Designing a minibinder for a Selenomonas Knr4/Smi1-like protein

A tyrosine on a beta strand, with another tyrosine and many acidic residues for company, marks this site on a Knr4/Smi1-like domain-containing protein from Selenomonas. The binder is a helical miniprotein of 68 residues. All structures and binding outcomes here come from computation, not measurement.

Target sequence: MLNKEVYLTFNEIKKIIERNKEEVLFISGGLSDVDIFEMEKELGVRFPIEYRMFLKEYGASSVLGITIFGVAAPPYPSVVEITKEYRRYGLPKNYVVYENCDEYVNCIDVDYNSAKYGGTISWSYVDKIAYYDSNNFFDSYLMELRESEDNL

Starting binder: MTFEEFLRGLKRRLRQYPNAHAQKAFVDELKREHPELIRGYRAAARAAFRAGNQRLIRLRRHIGRLLR

Mutations are always in the binder. Each candidate is made from the baseline, the best design so far, and compared with it.

1. What is the binding verdict on proline 18 to asparagine, phenylalanine 49 to threonine and leucine 67 to lysine? Unfavorable: predicted binding is weaker. Phe49, on the third helix, lies against the target's Tyr104, Ser122, Trp123, Ser124, Ile129 and Tyr131, while the other two residues only graze the target. The candidate has no reliable pose, perhaps because threonine cannot cover that patch.

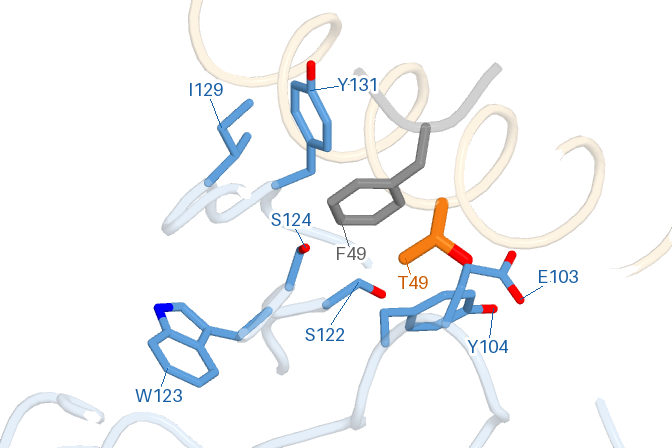
Phenylalanine 49 to threonine, overlaid on the earlier pose near target Tyr104 and Tyr131, with the old side chain gray, the new orange and the target blue. The close-ups each come from a single predicted structure, whose polar contacts are dashed; the text goes by what most predictions agree on, which may be fewer bonds.

2. Would arginine 42 to lysine, alanine 45 to histidine and arginine 65 to methionine make a stronger or weaker candidate? Weaker, the prediction suggests. Arg42 pairs with target Asp102, and Arg65 with target Glu144 and Glu147. Methionine cannot form salt bridges, a plausible cost, but the new placement is too uncertain to tell.

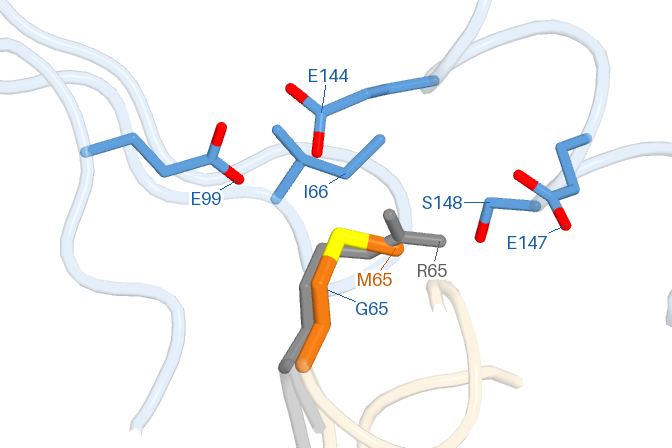
Arginine 65 to methionine, near target Ile66, Glu144 and Glu147.

3. Is binding better, worse or the same with tyrosine 41 to isoleucine, phenylalanine 49 to tyrosine and arginine 61 to glutamine? Far worse, as modelled, with no dependable pose. Arg61, on the fourth helix, hydrogen-bonds to target Tyr104 and pairs with Asp133. Position 49 stays aromatic, so either its added hydroxyl or the lost charge at 61 could be responsible.

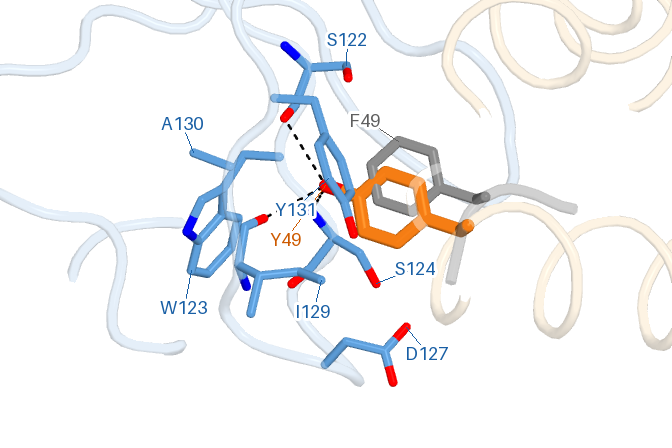
Phenylalanine 49 to tyrosine, near target Ser122, Ile129 and Tyr131.

4. Do tyrosine 41 to arginine, arginine 61 to threonine and glycine 64 to histidine weaken the interaction? Yes, greatly, in the prediction, and the complex is poorly defined. Threonine lacks Arg61's reach and charge, and histidine may crowd target Cys101 and Asp102, which Gly64 just brushes.

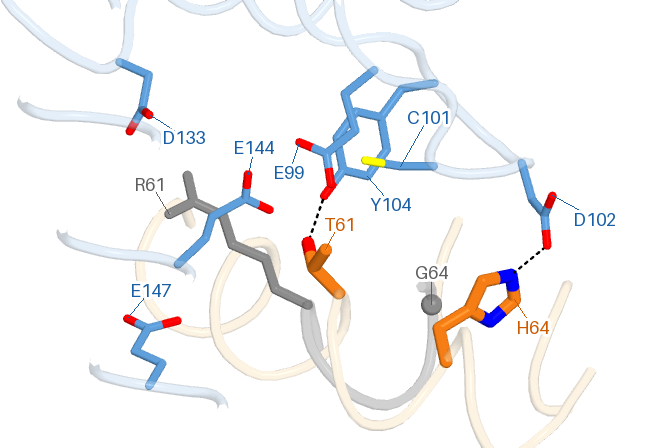
Arginine 61 to threonine and glycine 64 to histidine, near target Asp102, Tyr104 and Asp133.

5. Would you agree that phenylalanine 49 to leucine and arginine 68 to glutamine improve binding? No, expected binding is worse. Leucine is hydrophobic but offers the target's tyrosines no flat ring, and terminal Arg68 had rested on target Asn100 and Asp102. Without a trustworthy pose, the cause stays open.

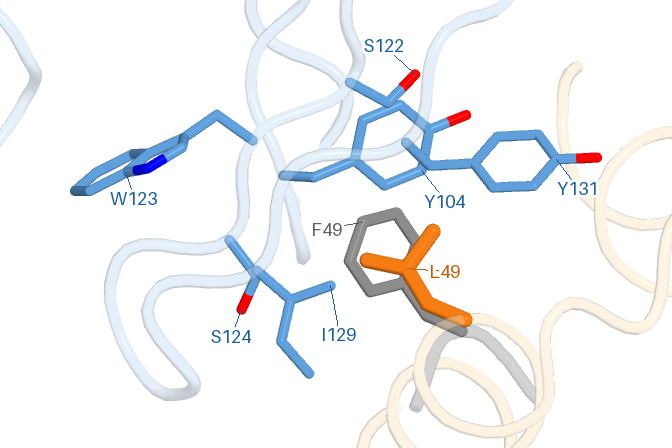
Phenylalanine 49 to leucine, near target Tyr104, Ile129 and Tyr131.

6. What is the verdict on alanine 20 to tyrosine, alanine 44 to glycine and histidine 62 to leucine? Favorable: predicted binding is stronger, and this becomes the baseline. Tyr20, on the second helix, loses alanine's backbone hydrogen bond to target Glu23 but spreads across Glu23, Leu64 and Gly65. Leu62 keeps target Asn151 and trades Ser148 for Glu147, while position 44 stays clear. Added packing may explain the gain, though no mutation is isolated.

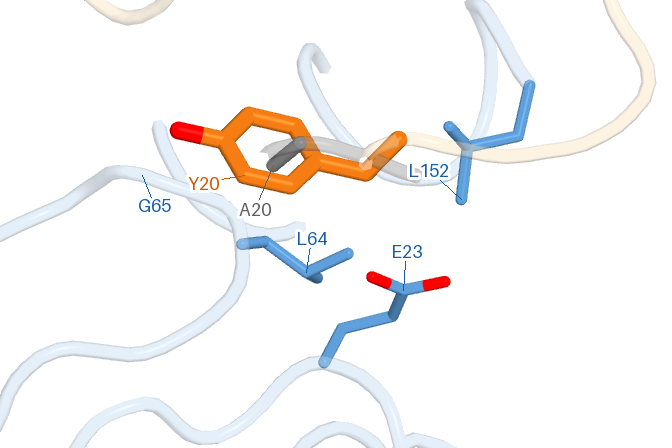
Alanine 20 to tyrosine, near target Glu23, Leu64 and Gly65.

7. Would alanine 45 to isoleucine and phenylalanine 49 to arginine give a stronger or weaker candidate? Much weaker, it seems from the model. Ile45 settles against target Glu103. Arg49 hydrogen-bonds to target Ser122 and the Ile129 backbone and pairs with Asp127, but binder Arg50 loses its own bridge to Asp127. New polar contacts apparently need not mean a better fit.

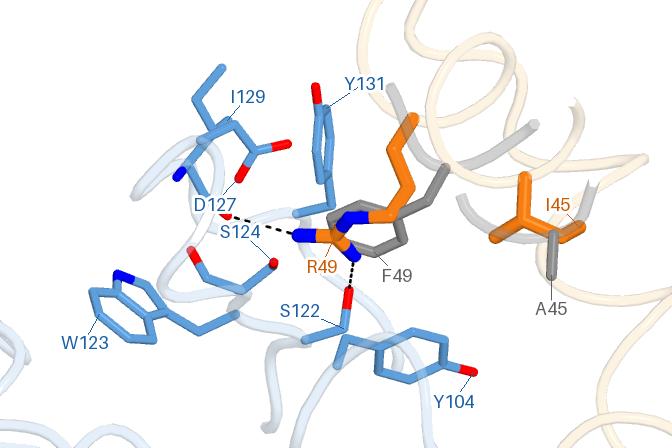
Phenylalanine 49 to arginine and alanine 45 to isoleucine, near target Tyr104, Ser122 and Asp127.

8. Is binding better, worse or unchanged with phenylalanine 49 to glycine, glycine 52 to aspartate and arginine 61 to glycine? Worse, by prediction. Positions 49 and 52 lose their backbone hydrogen bonds to target Tyr131, and the ring's packing disappears. Gly61 gives up Arg61's hold on target Tyr104, Asp133 and Glu144.

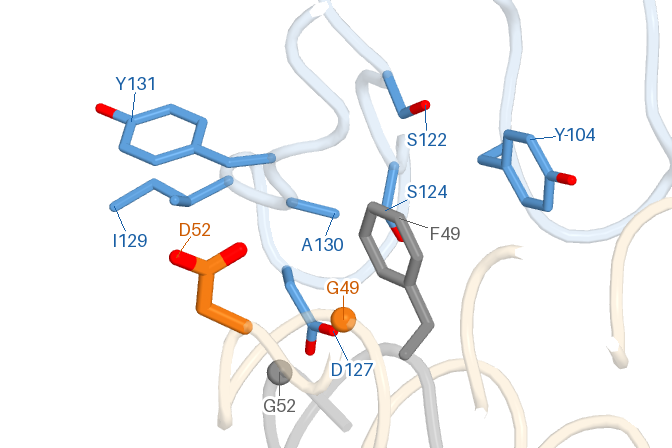
Phenylalanine 49 to glycine and glycine 52 to aspartate, near target Tyr104 and Tyr131.

9. Do arginine 50 to methionine, arginine 60 to valine and arginine 68 to tyrosine weaken the interaction? Yes, the modelled interaction weakens. Met50 packs against target Asp127 and Ile129, and Tyr68 finds target Phe69, Tyr76 and Asn100. However, the arginines' salt bridges to target Asp127, Asp102 and Glu103 are gone, which probably outweighs the new packing.

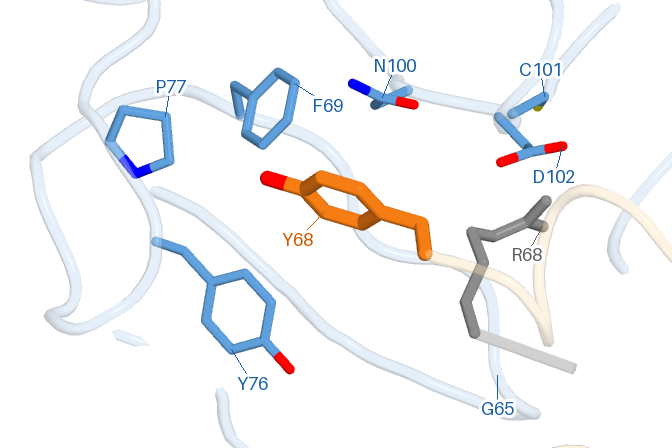
Arginine 68 to tyrosine, near target Phe69, Tyr76 and Asn100.

10. Would you agree that phenylalanine 49 to glutamate, arginine 50 to alanine and leucine 62 to arginine improve binding? No, predicted binding is far worse, and no clear pose emerges. An acid replaces the ring near target Asp127 just as Arg50's compensating charge is removed, so repulsion is plausible.

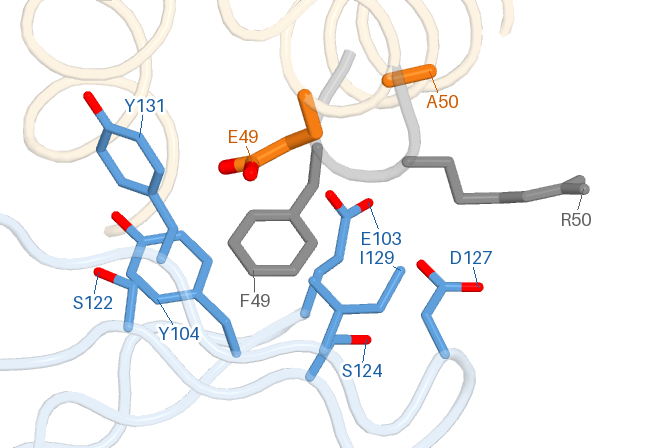
Phenylalanine 49 to glutamate and arginine 50 to alanine, near target Asp127 and Tyr131.

11. What is the verdict on tyrosine 20 to proline, phenylalanine 49 to glutamate and isoleucine 57 to alanine? Very unfavorable: computed binding is much weaker, with the placement unresolved. Ile57 joins Phe49 against target Tyr104 and Tyr131, so both mutations strip hydrophobic cover from one patch. Proline also removes the ring lying on target Leu64.

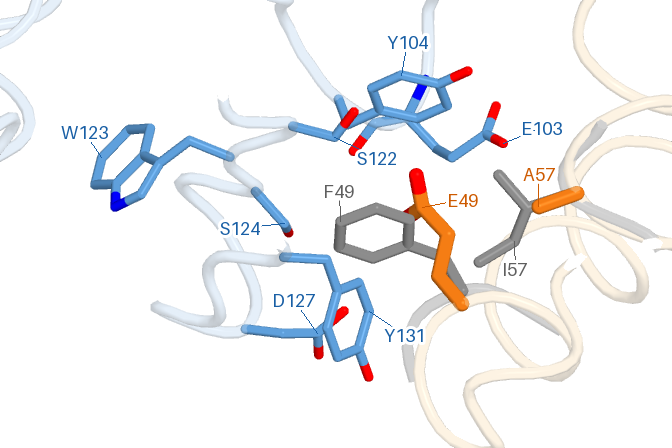
Phenylalanine 49 to glutamate and isoleucine 57 to alanine, overlaid on the earlier pose near target Tyr104 and Tyr131.

12. Would phenylalanine 49 to lysine and arginine 65 to serine make a stronger or weaker candidate? Far weaker, in a prediction that cannot place the binder reliably. Lysine likely suits the tyrosine patch poorly, and serine is too short and neutral to replace Arg65 against target Ile66 and Glu144.

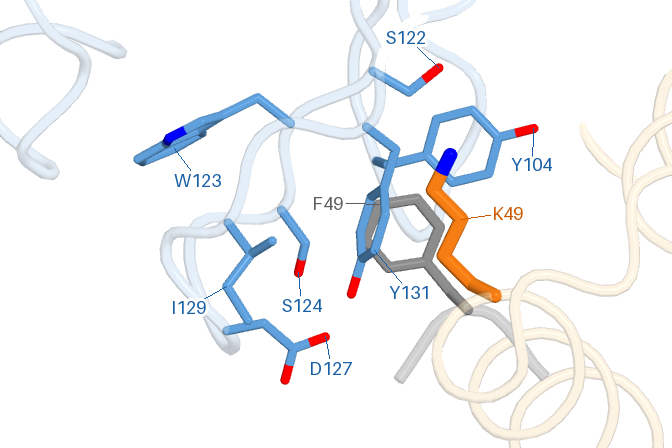
Phenylalanine 49 to lysine, near target Tyr104, Asp127 and Tyr131.

13. Is binding better, worse or the same with leucine 14 to tyrosine and alanine 45 to valine? Far worse, as computed. Tyr14, like leucine, only skims target Asn151. Val45 presses on target Glu103 and Tyr104, while binder Ile57 loses Tyr104 and Phe49 loses target Ile129. Bulk at 45 may disturb its neighbors, though the contacts hardly explain so large a drop.

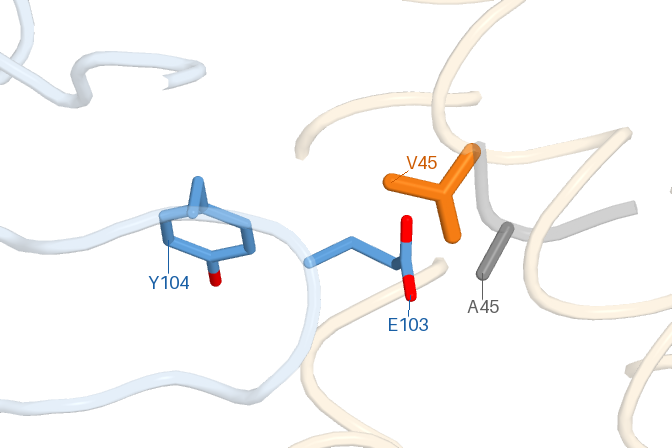
Alanine 45 to valine, near target Glu103 and Tyr104.

14. Do glutamine 23 to glutamate and arginine 58 to glutamine weaken the interaction? Yes, sharply, in the model, leaving no credible pose. Binder Gln23 hydrogen-bonds to the backbone of target Asn151, and glutamate cannot act as a donor there. Arg58 only grazes target Met143, but both mutations make the binder less positive against an acidic surface.

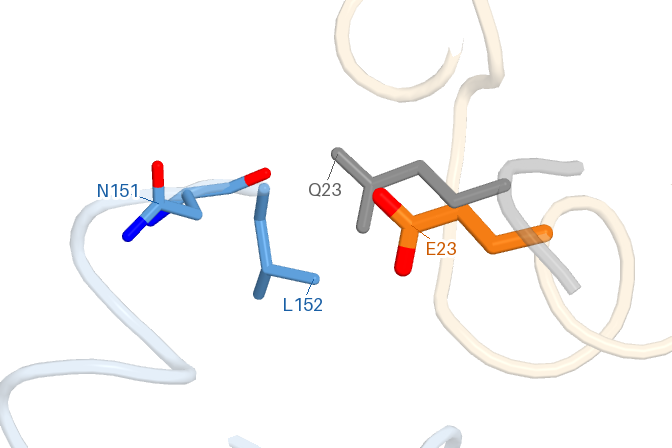
Glutamine 23 to glutamate, near target Asn151 and Leu152.

15. Would you agree that leucine 14 to phenylalanine, arginine 50 to leucine and arginine 61 to leucine improve binding? No, expected binding is far worse, and the pose is uncertain. Leucines cannot reproduce the arginines' bridges to target Asp127 and Asp133, the likeliest explanation.

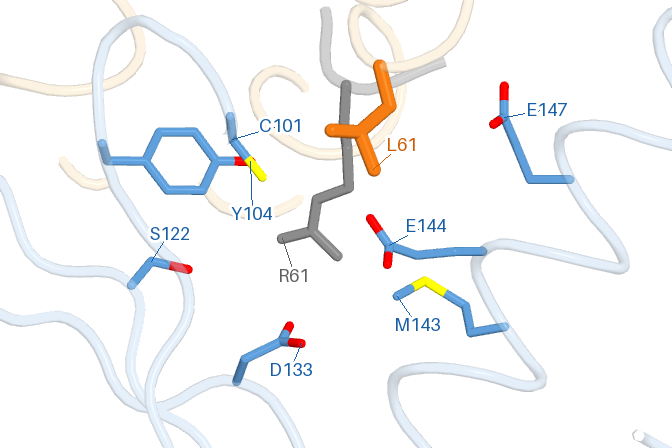
Arginine 61 to leucine, near target Tyr104, Asp133 and Glu144.

16. What is the verdict on phenylalanine 49 to isoleucine, leucine 62 to tryptophan and arginine 68 to alanine? Unfavorable: predicted binding is weaker. Ile49 keeps only target Tyr104, and binder Gly52 loses its hydrogen bond to target Tyr131. Trp62 finds no partners beyond leucine's, and Ala68 touches target Asp102 without a salt bridge. Hydrophobicity alone seems insufficient at 49.

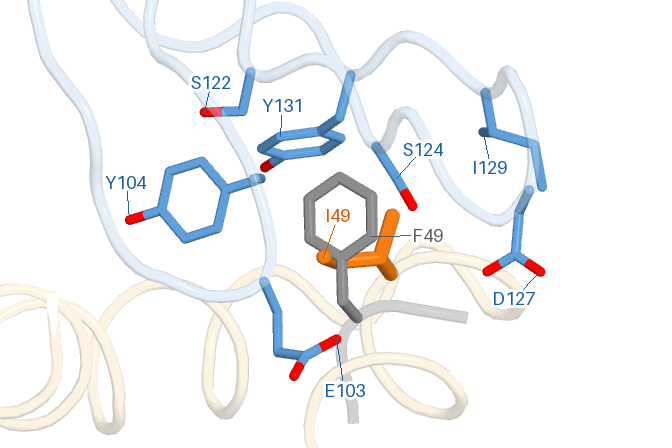
Phenylalanine 49 to isoleucine, near target Tyr104, Ile129 and Tyr131.

17. Would alanine 43 to arginine and asparagine 53 to aspartate give a stronger or weaker candidate? Stronger, the model suggests, and both carry forward. Neither position, on the third helix and the following loop, steadily touches the target before or after, so contacts do not explain the gain.

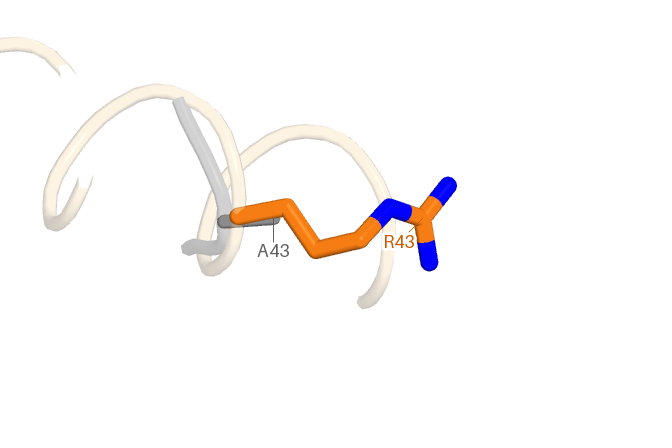
Alanine 43 to arginine, with no target residue close enough to draw.

18. Is binding better, worse or unchanged with histidine 21 to lysine, arginine 39 to glutamate and alanine 45 to serine? Better, as predicted, making this the baseline. Lys21 and Glu39 have no lasting target contact, and small Ser45 brushes target Tyr104 rather than Glu103. Binder Tyr20 and Arg42 recover bonds to target Glu23 and Asp102, but Phe49 loses some packing, so the cause is unclear.

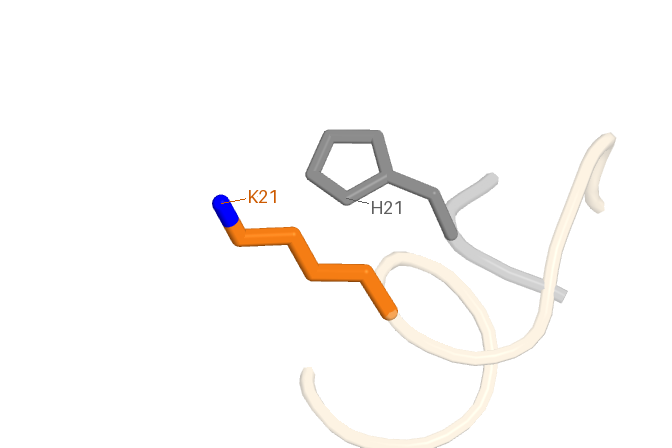
Histidine 21 to lysine, with no target residue near enough to show.

19. Do leucine 59 to methionine and arginine 68 to glutamate weaken the interaction? No, the modelled interaction tightens, and both are kept. Met59, like leucine, just reaches target Glu147. Glu68 gives up arginine's hydrogen bond to target Thr67 for one to the Asp102 backbone, despite the like charges. Binder Arg61 gains a bridge to target Glu99 and a hydrogen bond to Ser140, which may offset that repulsion.

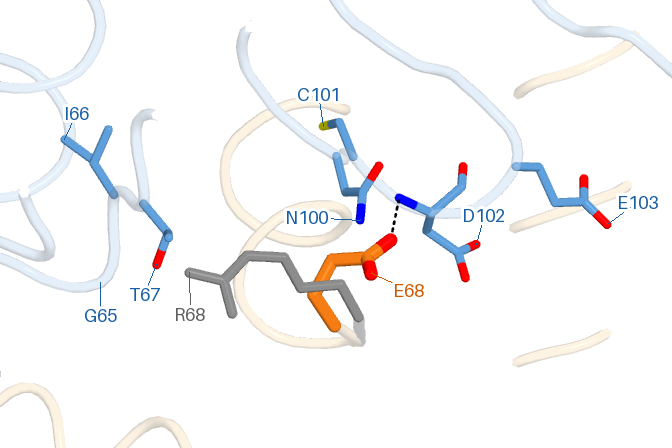
Arginine 68 to glutamate, near target Asn100, Cys101 and Asp102.

The best design combines the mutations of candidates 6, 17, 18 and 19. Its interface is confidently modelled, and its predicted binding is far better than the start's.

Final binder: MTFEEFLRGLKRRLRQYPNYKAQKAFVDELKREHPELIEGYRRGSRAAFRAGDQRLIRMRRLIGRLLE

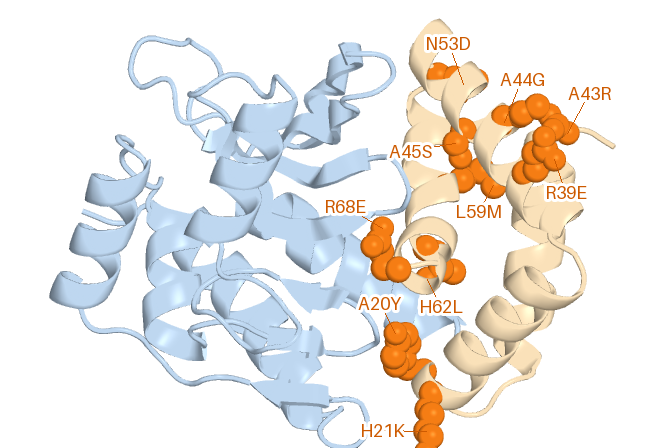
The final complex, with the target pale blue, the binder pale orange and side chains that differ from the start as orange spheres.

So what does this target want? The predictions favor phenylalanine at binder position 49, backed by Ile57, on the patch around target Tyr104 and Tyr131. Around it they favor arginines facing the target's acids: Arg50 at Asp127, Arg42 and Arg60 near Asp102, Arg61 among Glu99, Asp133 and Glu144, and Arg65 at Glu144 and Glu147. At the edge, they favor binder Tyr20 on target Leu64, with Gln23 and Leu62 at target Asn151.

They disfavor replacing Phe49, removing the charge at 50, 61 or 65, and putting anything bulkier than serine at 45. Added acids appear tolerable away from the interface and at the binder's tip, but seem a poor choice at 23 or 49. Because every candidate changes several residues, each preference remains an inference.